Antibody Fv variants against UPF0235 protein CKO25_01045

The target, UPF0235 protein CKO25_01045 from Chromatiaceae: MTWSRWRGDALELALHLTARATKDAFIGPAGDAYRVAIKAPPREGQANLSLRRFIAKAFGVPPSRVSLIAGARSRHKRVRIDAPRQFPIPIEPPPRGGSSGDFADTRSH

The starting Fv: VH: QVQLQESGPGLVKPSQTLSLTCSFSGFSLSTSRYAVGWIRQPSGKGLEWLAYIDSGDFKNYNPSLKSRLTISKDTSKNQVSLKITSVTAADTAVYFCARSKFNVLDYWGQGTLVTVSS VL: DIQMTQSTSSLSASVGDRVTITCRASQRIVKFLAWYQQKPGKAVKLLIYYASRLQSGVPSRFSGSGSGTDYTLTISSLQQEDFATYFCQQWVNNTLTFGQGTKLEIK

In silico complex, binder last:
């Protein structure tokens, strides 16, 4: 998928944000981004804060696990979600990594 | 190696509070992206998820039981606890704790039987 | 809200048989589906995660497949140690949901 990728246990999303919507919603893919509607006005940090809260709720994590990694002043955002707990949109599972197995016990200690 | 072990009272009287403890080793909830969850199984029946708690103290509960459940952790002791209030015979089950990563329960304890009986 | 249904509660087969156990979701789900093996008196064992990925230490005769609403666990050549109950599991909307289980009996 061009709008999502895994970086270890973190999921990164390329989003295209529409502010001043009637509700917070995932709209659908558009090229290399996924369209998201947010109720908040497009003022400076308000849309970013609302996006972060919406993503956190949707992916089943606290807001502290969602960070805006690019596009703070753009409609084209990149967010990172650490250890997401649910998937409200079609996310492929993490690729079989080059590290030890995802659930092998060789990585502790 | 990852290990989890449940401990509980064995027998509980109706209307009392059931308290369970999961002790685990081989991983930590202090800085990891793991969670520990509780699942139960009445005799001859299927598995029912109860709750989980993760390293960031994020908690989630089975909605049908949420008003009776409390999950907590003691990260320094590698322990997770579950309380179930106002128990009835319907709470008689084997109780498991399990580690979760990416919505998968990769290591389970052996389970502990709790019987609710007068 | 998503129900996971294993329509077969018990299945009999012989050593060496190919066995398929099915799990159906009440609506389309993502491929975050797992299969577990339960034997009496033993810890539950993860077999398959993300619909088709084999957990470390699980014999290669176990495989998983499926997408959308229909998922399967296959044992390509049944062994005597495979007598167990098998559960599918999905995590959706902060809710962990298991199928009812399929008991595999070896003739």
């Amino acid at each position: 998928m061009t709008w999502s990728r895994w970086r270890g246990d973190a999921l990164e999303l390329a989003l295209h944000l529409t502010a001043r919507a009637t509700k917070d919603a995932f709209i659908g893919p558009a090229g290399d981004a996924y369209r998201v509607a947010i109720k908040a006005p497009p003022r400076e940090g308000q849309a970013n804060l609302s996006l972060r809260r919406f993503i956190a709720k949707a992916f089943g994590v606290p807001p502290s696990r969602v960070s805006l990694i690019a596009g703070a002043r753009s409609r084209h955002k990149r967010v990172r979600i650490d250890a997401p707990r649910q998937f409200p949109i079609p996310i492929e599972p993490p690729p079989r990594g080059g590290s030890s197995g995802d659930f092998a016990d060789t990585r502790s200690h | 190696q990852v290990q989890l072990q449940e401990s509980g009272p064995g027998l509980v009287k109706p209307s009392q509070t059931l308290s369970l403890t999961c002790s685990f080793s081989g991983f930590s909830l202090s800085t990891s992206r793991y969670a520990v969850g509780w699942i139960r199984q009445p005799s001859g029946k299927g598995l029912e998820w109860l709750a989980y708690i993760d390293s960031g103290d994020f908690k989630n509960y089975n909605p049908s039981l949420k008003s009776r459940l409390t999950i907590s952790k003691d990260t320094s002791k590698n322990q997770v606890s579950l309380k179930i209030t106002s128990v009835t015979a319907a709470d008689t089950a084997v109780y498991f704790c399990a580690r979760s990563k990416f919505n998968v329960l990769d290591y389970w304890g052996q389970g502990t039987l709790v019987t609710v009986s007068s | 809200d998503i129900q996971m249904t294993q329509s077969t509660s018990s299945l009999s087969a012989s050593v060496g048989d190919r066995v398929t156990i099915t799990c159906r979701a009440s609506q389309r789900i993502v491929k975050f589906l797992a299969w577990y093996q339960q034997k009496p008196g033993k810890a539950v064992k993860l077999l398959i995660y993300y619909a088709s990925r084999l957990q470390s230490g699980v014999p290669s005769r176990f495989s998983g497949s499926g997408s959308g609403t229909d998922y399967t666990l296959t044992i390509s050549s049944l062994q005597q140690e495979d007598f167990a109950t098998y559960f599918c599991q999905q995590w959706v909307n902060n809710t962990l949901t298991f199928g009812q289980g399929t008991k595999l009996e070896i003739k």

The site consisted mostly of loops. In the starting design, the heavy chain met the charged target residues Asp9, Arg65 and Arg85, while the light chain lay against target Phe87 and the proline run from Pro93 to Pro95. Both chains contacted target Phe103. Binder residues are labelled heavy or light and numbered sequentially along each chain. All structures and binding outcomes were computational predictions, and none was measured.

The variant with light Phe32 to Leu and light Asn94 to Gln was built from the starting design and was predicted to be the weaker binder. Light Phe32, in CDR-L1, had rested against target Phe87, Pro93 and Pro94, and the backbone of light Asn94, in CDR-L3, had hydrogen bonded to target Gln86. The variant could not be placed reliably, so its contacts were unknown. Aromatic rings stack well on proline, making the lost ring a plausible cost. The start remained the running best.

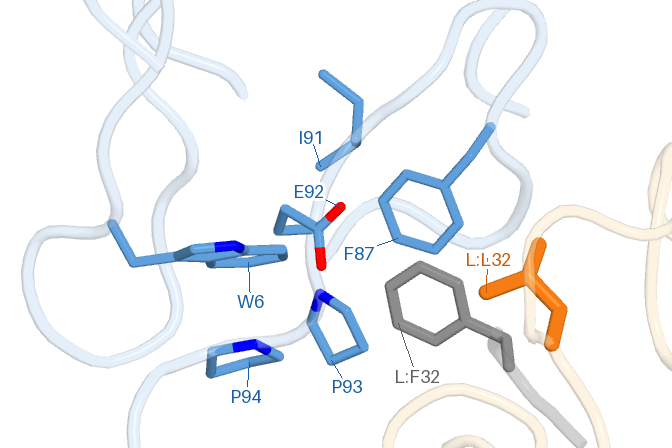
Light Phe32 to Leu is overlaid on the earlier pose near target Phe87, Pro93 and Pro94, with the old side chain gray, the new one orange and target residues blue. Here and below, any dashes link polar atoms that lie close in one sampled model; the text follows the consensus of the predictions, so the two can differ.

In the variant with heavy Ala35 to Ser and heavy Arg99 to Lys, the modelled hold on the target was essentially unchanged. Heavy position 35, in CDR-H1, only grazed target Arg85 with either side chain. In CDR-H3, lysine gave up the arginine's marginal contact with target Phe103, and elsewhere heavy Arg33 gained a salt bridge to target Asp105. These conservative mutations apparently had little to disturb, and neither was kept.

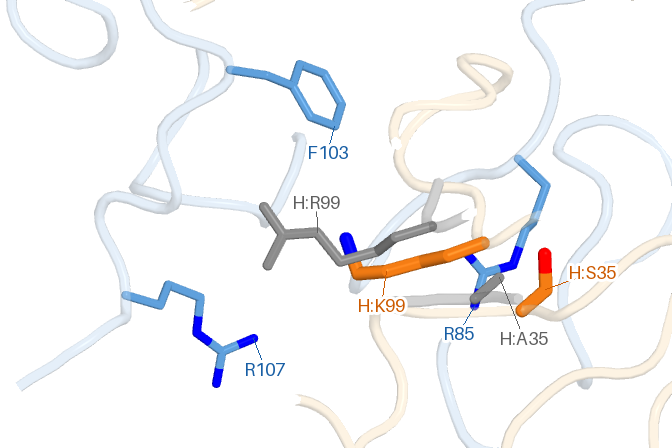
Heavy Arg99 to Lys and heavy Ala35 to Ser are shown with target Arg85, Phe103 and Arg107.

With heavy Arg33 to Tyr and heavy Ala35 to Tyr applied, predicted binding was reduced. Heavy Arg33, in CDR-H1, had lain against target Asp9 and Ala83 and formed a salt bridge with the aspartate. No dependable pose emerged for the variant. Loss of the charge pair or crowding near target Arg85 could have been responsible, and both mutations were dropped.

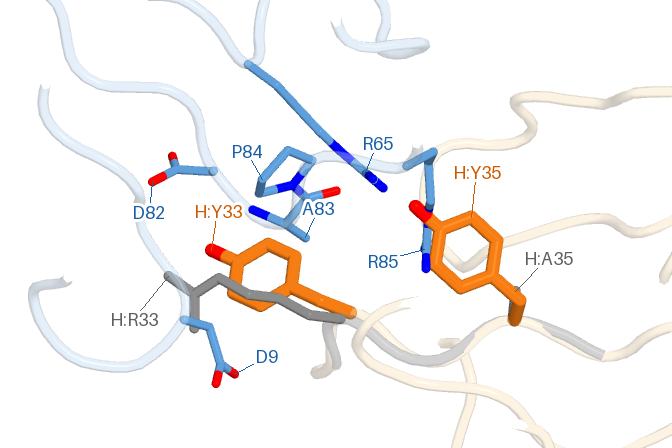
Heavy Arg33 to Tyr and heavy Ala35 to Tyr are overlaid on the earlier pose near target Asp9, Ala83 and Arg85.

For heavy Asp106 to Tyr with light Phe32 to Val, computed engagement with the target faded. Heavy Asp106, in CDR-H3, had contacted target Phe103, and valine removed the light chain ring beside target Phe87 and the prolines. The new arrangement was too uncertain to show which mattered more, and the running best stood.

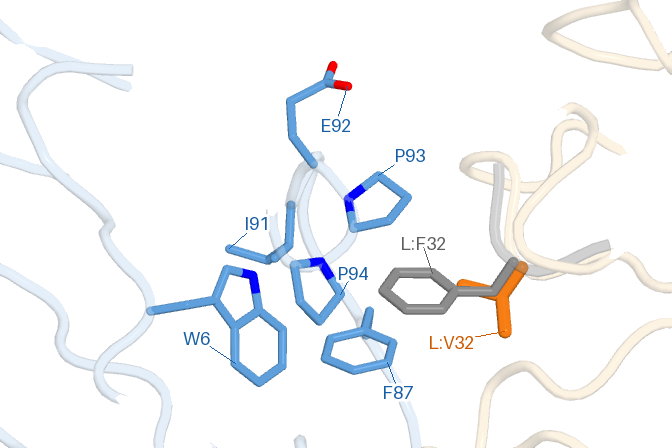
Light Phe32 to Val is overlaid on the earlier pose near target Phe87, Pro93 and Pro94.

Light Phe32 to His together with light Tyr49 to Arg seemed to hurt predicted binding. Light Tyr49, although a framework residue, had leaned on target Phe103. Both mutations put more polar side chains where rings had met nonpolar surface, which may explain the result, but there was no trustworthy pose to confirm it. Neither was retained.

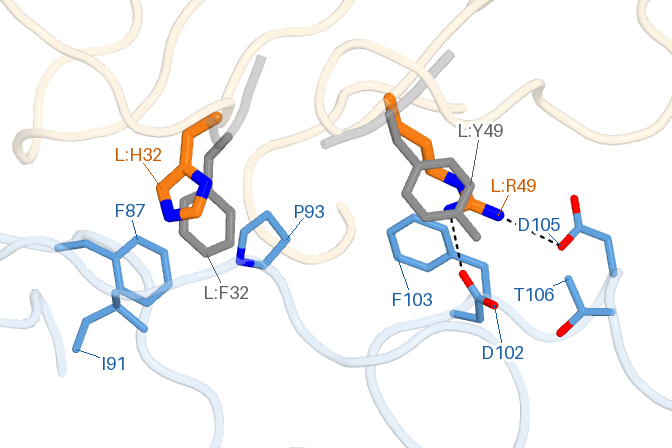
Light Phe32 to His and light Tyr49 to Arg are shown with target Phe87, Pro93, Asp102 and Phe103.

Heavy Phe102 to Arg with light Trp91 to Leu amounted to a large upgrade in predicted binding. Heavy Phe102, in CDR-H3, had sat against target Trp6, Asp9 and Pro94. Arginine instead formed a salt bridge with target Asp9, giving the carboxylate a charged partner that a phenyl ring cannot supply. In CDR-L3, light Trp91 had only brushed target Arg85, and leucine brushed both that residue and target Phe87.

Elsewhere, light Phe32 gained contact with target Glu92 and light Tyr49 hydrogen bonded to target Asp102, while heavy Asn103 lost its packing against target Arg85. The salt bridge was the most direct explanation, though the smaller leucine may also have helped the interface settle. Both mutations entered the running best.

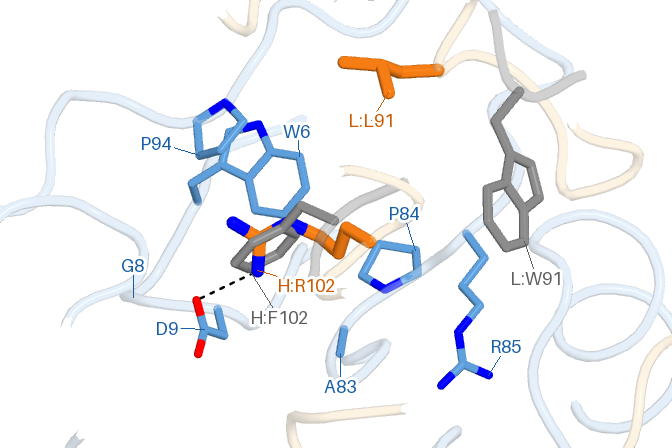
Heavy Phe102 to Arg and light Trp91 to Leu are shown with target Trp6, Asp9, Arg85 and Pro94.

The variant with heavy Thr31 to Glu and heavy Asp54 to Leu, built from this new running best, was computed to be the weaker binder. Heavy position 31 made no lasting target contact in either form. Heavy Asp54, in CDR-H2, had formed salt bridges with target Arg65 and Arg85, whereas leucine hardly reached them. New hydrogen bonds from heavy Tyr52 and Ser100 to target Arg85 apparently did not make up for the missing charge. The pair was discarded.

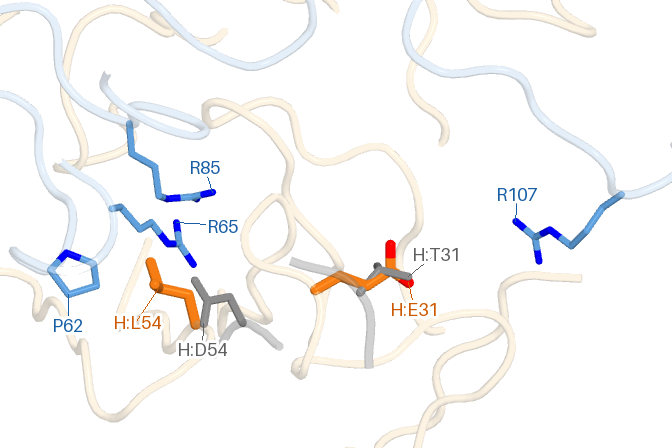
Heavy Asp54 to Leu and heavy Thr31 to Glu are shown with target Pro62, Arg65, Arg85 and Arg107.

In the variant with heavy Ser100 to Glu and light Thr95 to Pro, the predicted hold was stronger. Heavy Ser100, in CDR-H3, had no stable partner on the target, but the longer, acidic glutamate formed a salt bridge with target Arg85. Light position 95 stayed off the target, though proline may have stiffened CDR-L3, so the credit could not be divided. The gain came despite some lost contacts, including the salt bridge between heavy Lys101 and target Asp9. Both mutations were carried forward.

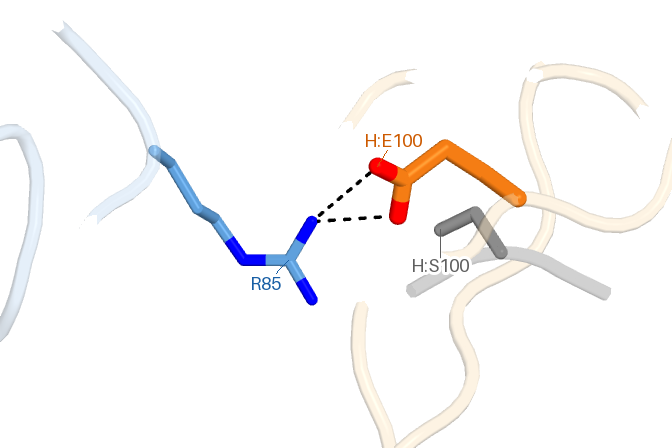
Heavy Ser100 to Glu is shown with target Arg85.

With heavy Phe58 to Ile and light Leu54 to Arg applied, binding was expected to be maintained. Heavy Phe58, in CDR-H2, had covered target Gly60, Val61 and Pro62, while isoleucine met target Pro62 and Arg65, suggesting that an aliphatic group could serve here. Light position 54, in CDR-L2, went from no steady contact to a glancing one with target Arg96. The running best was left as it was.

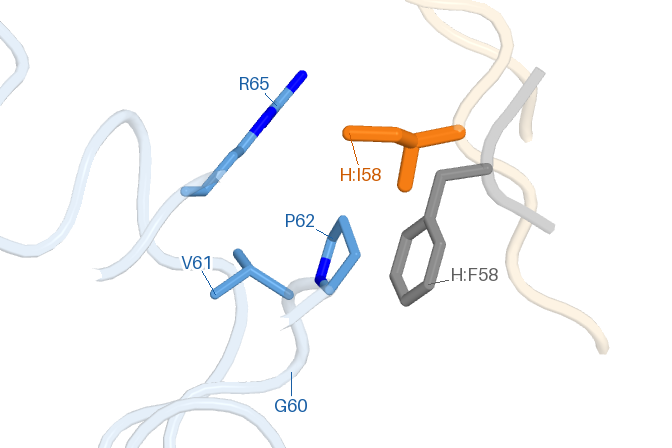
Heavy Phe58 to Ile is shown with target Gly60, Val61, Pro62 and Arg65.

For light Phe32 to Tyr with light Asn93 to Ile, modelled engagement remained about steady. Tyrosine preserved the ring's contacts with target Phe87, Glu92 and Pro93, added target Ile91, and hydrogen bonded to the target backbone at Ile91 and Glu92. In CDR-L3, isoleucine settled against target Gln86, which asparagine had only skimmed. The extra contacts brought no clear benefit, perhaps because the new hydrogen bonds merely replaced bonds to water. Neither mutation was adopted.

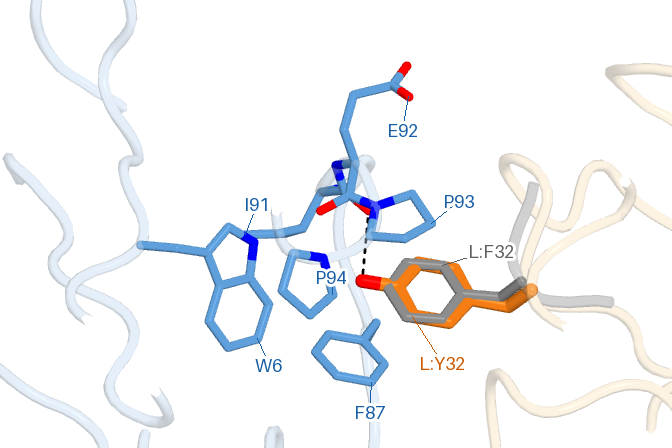
Light Phe32 to Tyr is shown with target Phe87, Ile91, Glu92 and Pro93.

Heavy Lys101 to His together with light Tyr49 to Lys appeared to harm computed binding. Heavy Lys101, in CDR-H3, had lain along target Phe103 and hydrogen bonded to the backbone of target Ala104. Light Tyr49 had contacted target Asp102 and Phe103, with a hydrogen bond to the former. Neither replacement held a steady contact, the pose moved, and heavy Tyr34 and Val104 also lost their contacts with target Phe103. Grip on this loop seemed to depend on one or both original residues, and both stayed.

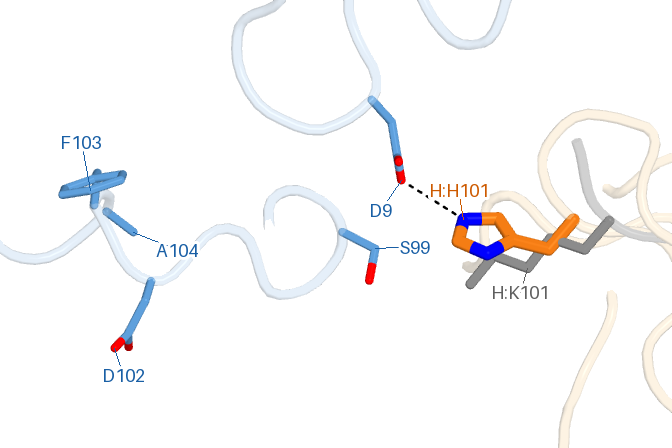
Heavy Lys101 to His is shown with target Asp9, Asp102, Phe103 and Ala104.

Heavy Ser32 to Ala with light Phe32 to Val was a large downgrade in predicted binding. Valine still touched target Phe87 but lost the ring's contacts with target Glu92 and Pro93. Heavy position 32, in CDR-H1 and previously off the target, gained a backbone hydrogen bond to target Arg85, while heavy Tyr34 and Lys101 lost their hydrogen bonds to the target backbone. The missing ring was the likelier cause, given the earlier variants at that position, although it was never tested alone. The variant was set aside.

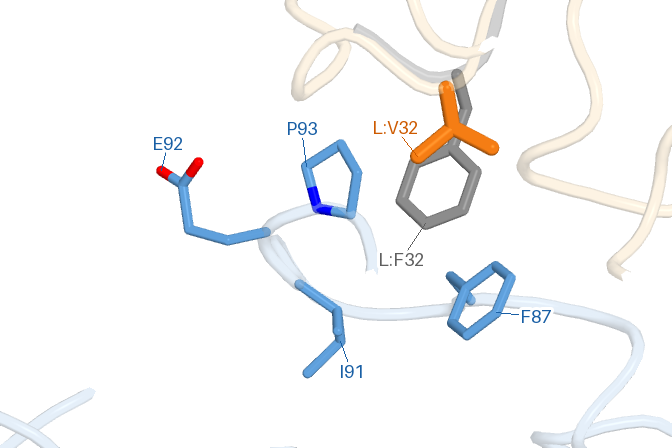
Light Phe32 to Val is shown with target Phe87, Ile91, Glu92 and Pro93.

The variant with heavy Phe58 to Val and light Gln55 to Trp was predicted to be neither clearly stronger nor weaker than the running best. Like isoleucine before it, valine exchanged target Gly60 and Val61 for Arg65 while keeping Pro62. Tryptophan, in CDR-L2, met target Phe103 as glutamine had. Heavy Asp54 lost its salt bridge to target Arg85, but gains elsewhere, including a restored bridge from heavy Lys101 to target Asp9, may have offset that. Neither mutation was kept.

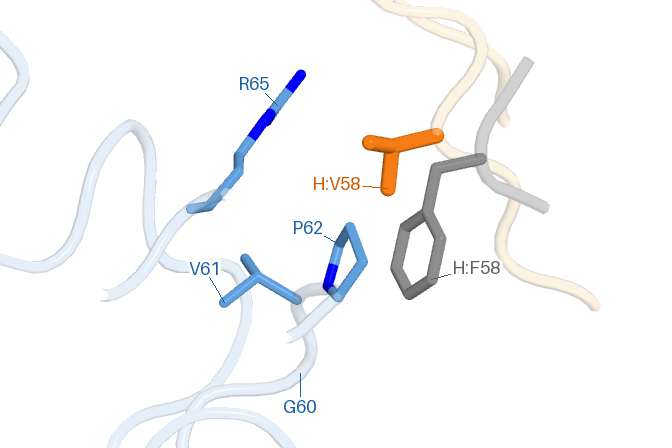
Heavy Phe58 to Val is shown with target Gly60, Val61, Pro62 and Arg65.

In the variant with heavy Arg102 to Lys and light Val92 to Leu, the computed hold was about the same. Lysine retained the salt bridge to target Asp9 without the arginine's contact with target Pro94, suggesting that charge was the useful feature. In CDR-L3, leucine kept both the packing and the backbone-to-backbone hydrogen bond that valine had made with target Phe87. The running best did not change.

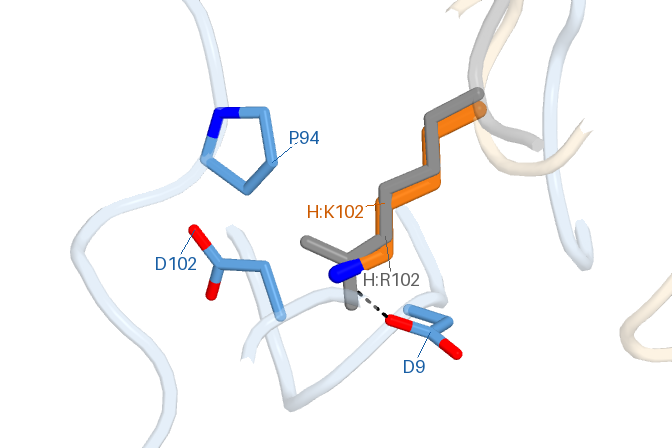
Heavy Arg102 to Lys is shown with target Asp9, Pro94 and Asp102.

With heavy Ala35 to Leu and light Tyr50 to Pro applied, predicted binding was greatly reduced. Light Tyr50, in CDR-L2, had spanned target Pro93 and Pro94, but proline reached only the first. Leucine pressed against target Arg85, which alanine had scarcely touched, and heavy Asp54 lost its salt bridge to that arginine. Heavy Tyr34 and Lys101 also lost contacts with target Phe103. Crowding, the lost ring or a distorted loop could each have contributed, and both mutations were rejected.

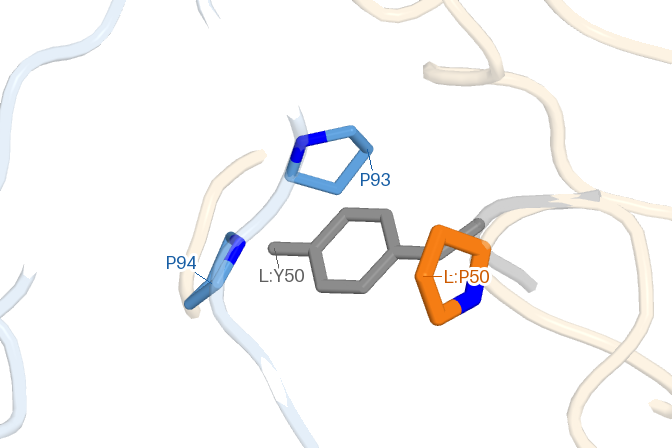
Light Tyr50 to Pro is shown with target Pro93 and Pro94.

The best design overall carried heavy Ser100 to Glu, heavy Phe102 to Arg, light Trp91 to Leu and light Thr95 to Pro. It was predicted to bind far better than the start, and its interface was modelled with confidence.

Its sequence: VH: QVQLQESGPGLVKPSQTLSLTCSFSGFSLSTSRYAVGWIRQPSGKGLEWLAYIDSGDFKNYNPSLKSRLTISKDTSKNQVSLKITSVTAADTAVYFCAREKRNVLDYWGQGTLVTVSS VL: DIQMTQSTSSLSASVGDRVTITCRASQRIVKFLAWYQQKPGKAVKLLIYYASRLQSGVPSRFSGSGSGTDYTLTISSLQQEDFATYFCQQLVNNPLTFGQGTKLEIK

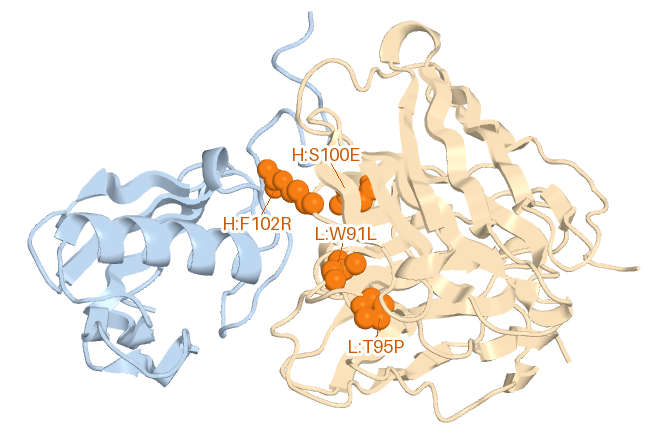
The whole final complex is shown with the target pale blue, the binder pale orange and the side chains that differ from the start as orange spheres.

The predictions favored a heavy chain that matched the target's charges: Arg or Lys at heavy 102 for target Asp9, Asp at heavy 54 for target Arg65 and Arg85, and Glu at heavy 100 as a further partner for target Arg85. Light Leu91 and Pro95 accompanied the gains, with their own contributions unresolved. Along target Phe87 and the prolines, the preference was for aromatic rings, Phe or Tyr at light 32 and Tyr at light 50, supported by a backbone hydrogen bond from Val or Leu at light 92. The loop around target Phe103 was held by light Tyr49 and heavy Tyr34, Lys101 and Val104. Heavy 58 tolerated Phe, Ile or Val against target Pro62.

Because every mutation was tested in a pair, the cautions for single positions remained inferences. The predictions argued against aliphatic residues or histidine at light 32, proline at light 50, basic residues at light 49, histidine at heavy 101, bulky side chains at heavy 35, and removal of the acid at heavy 54.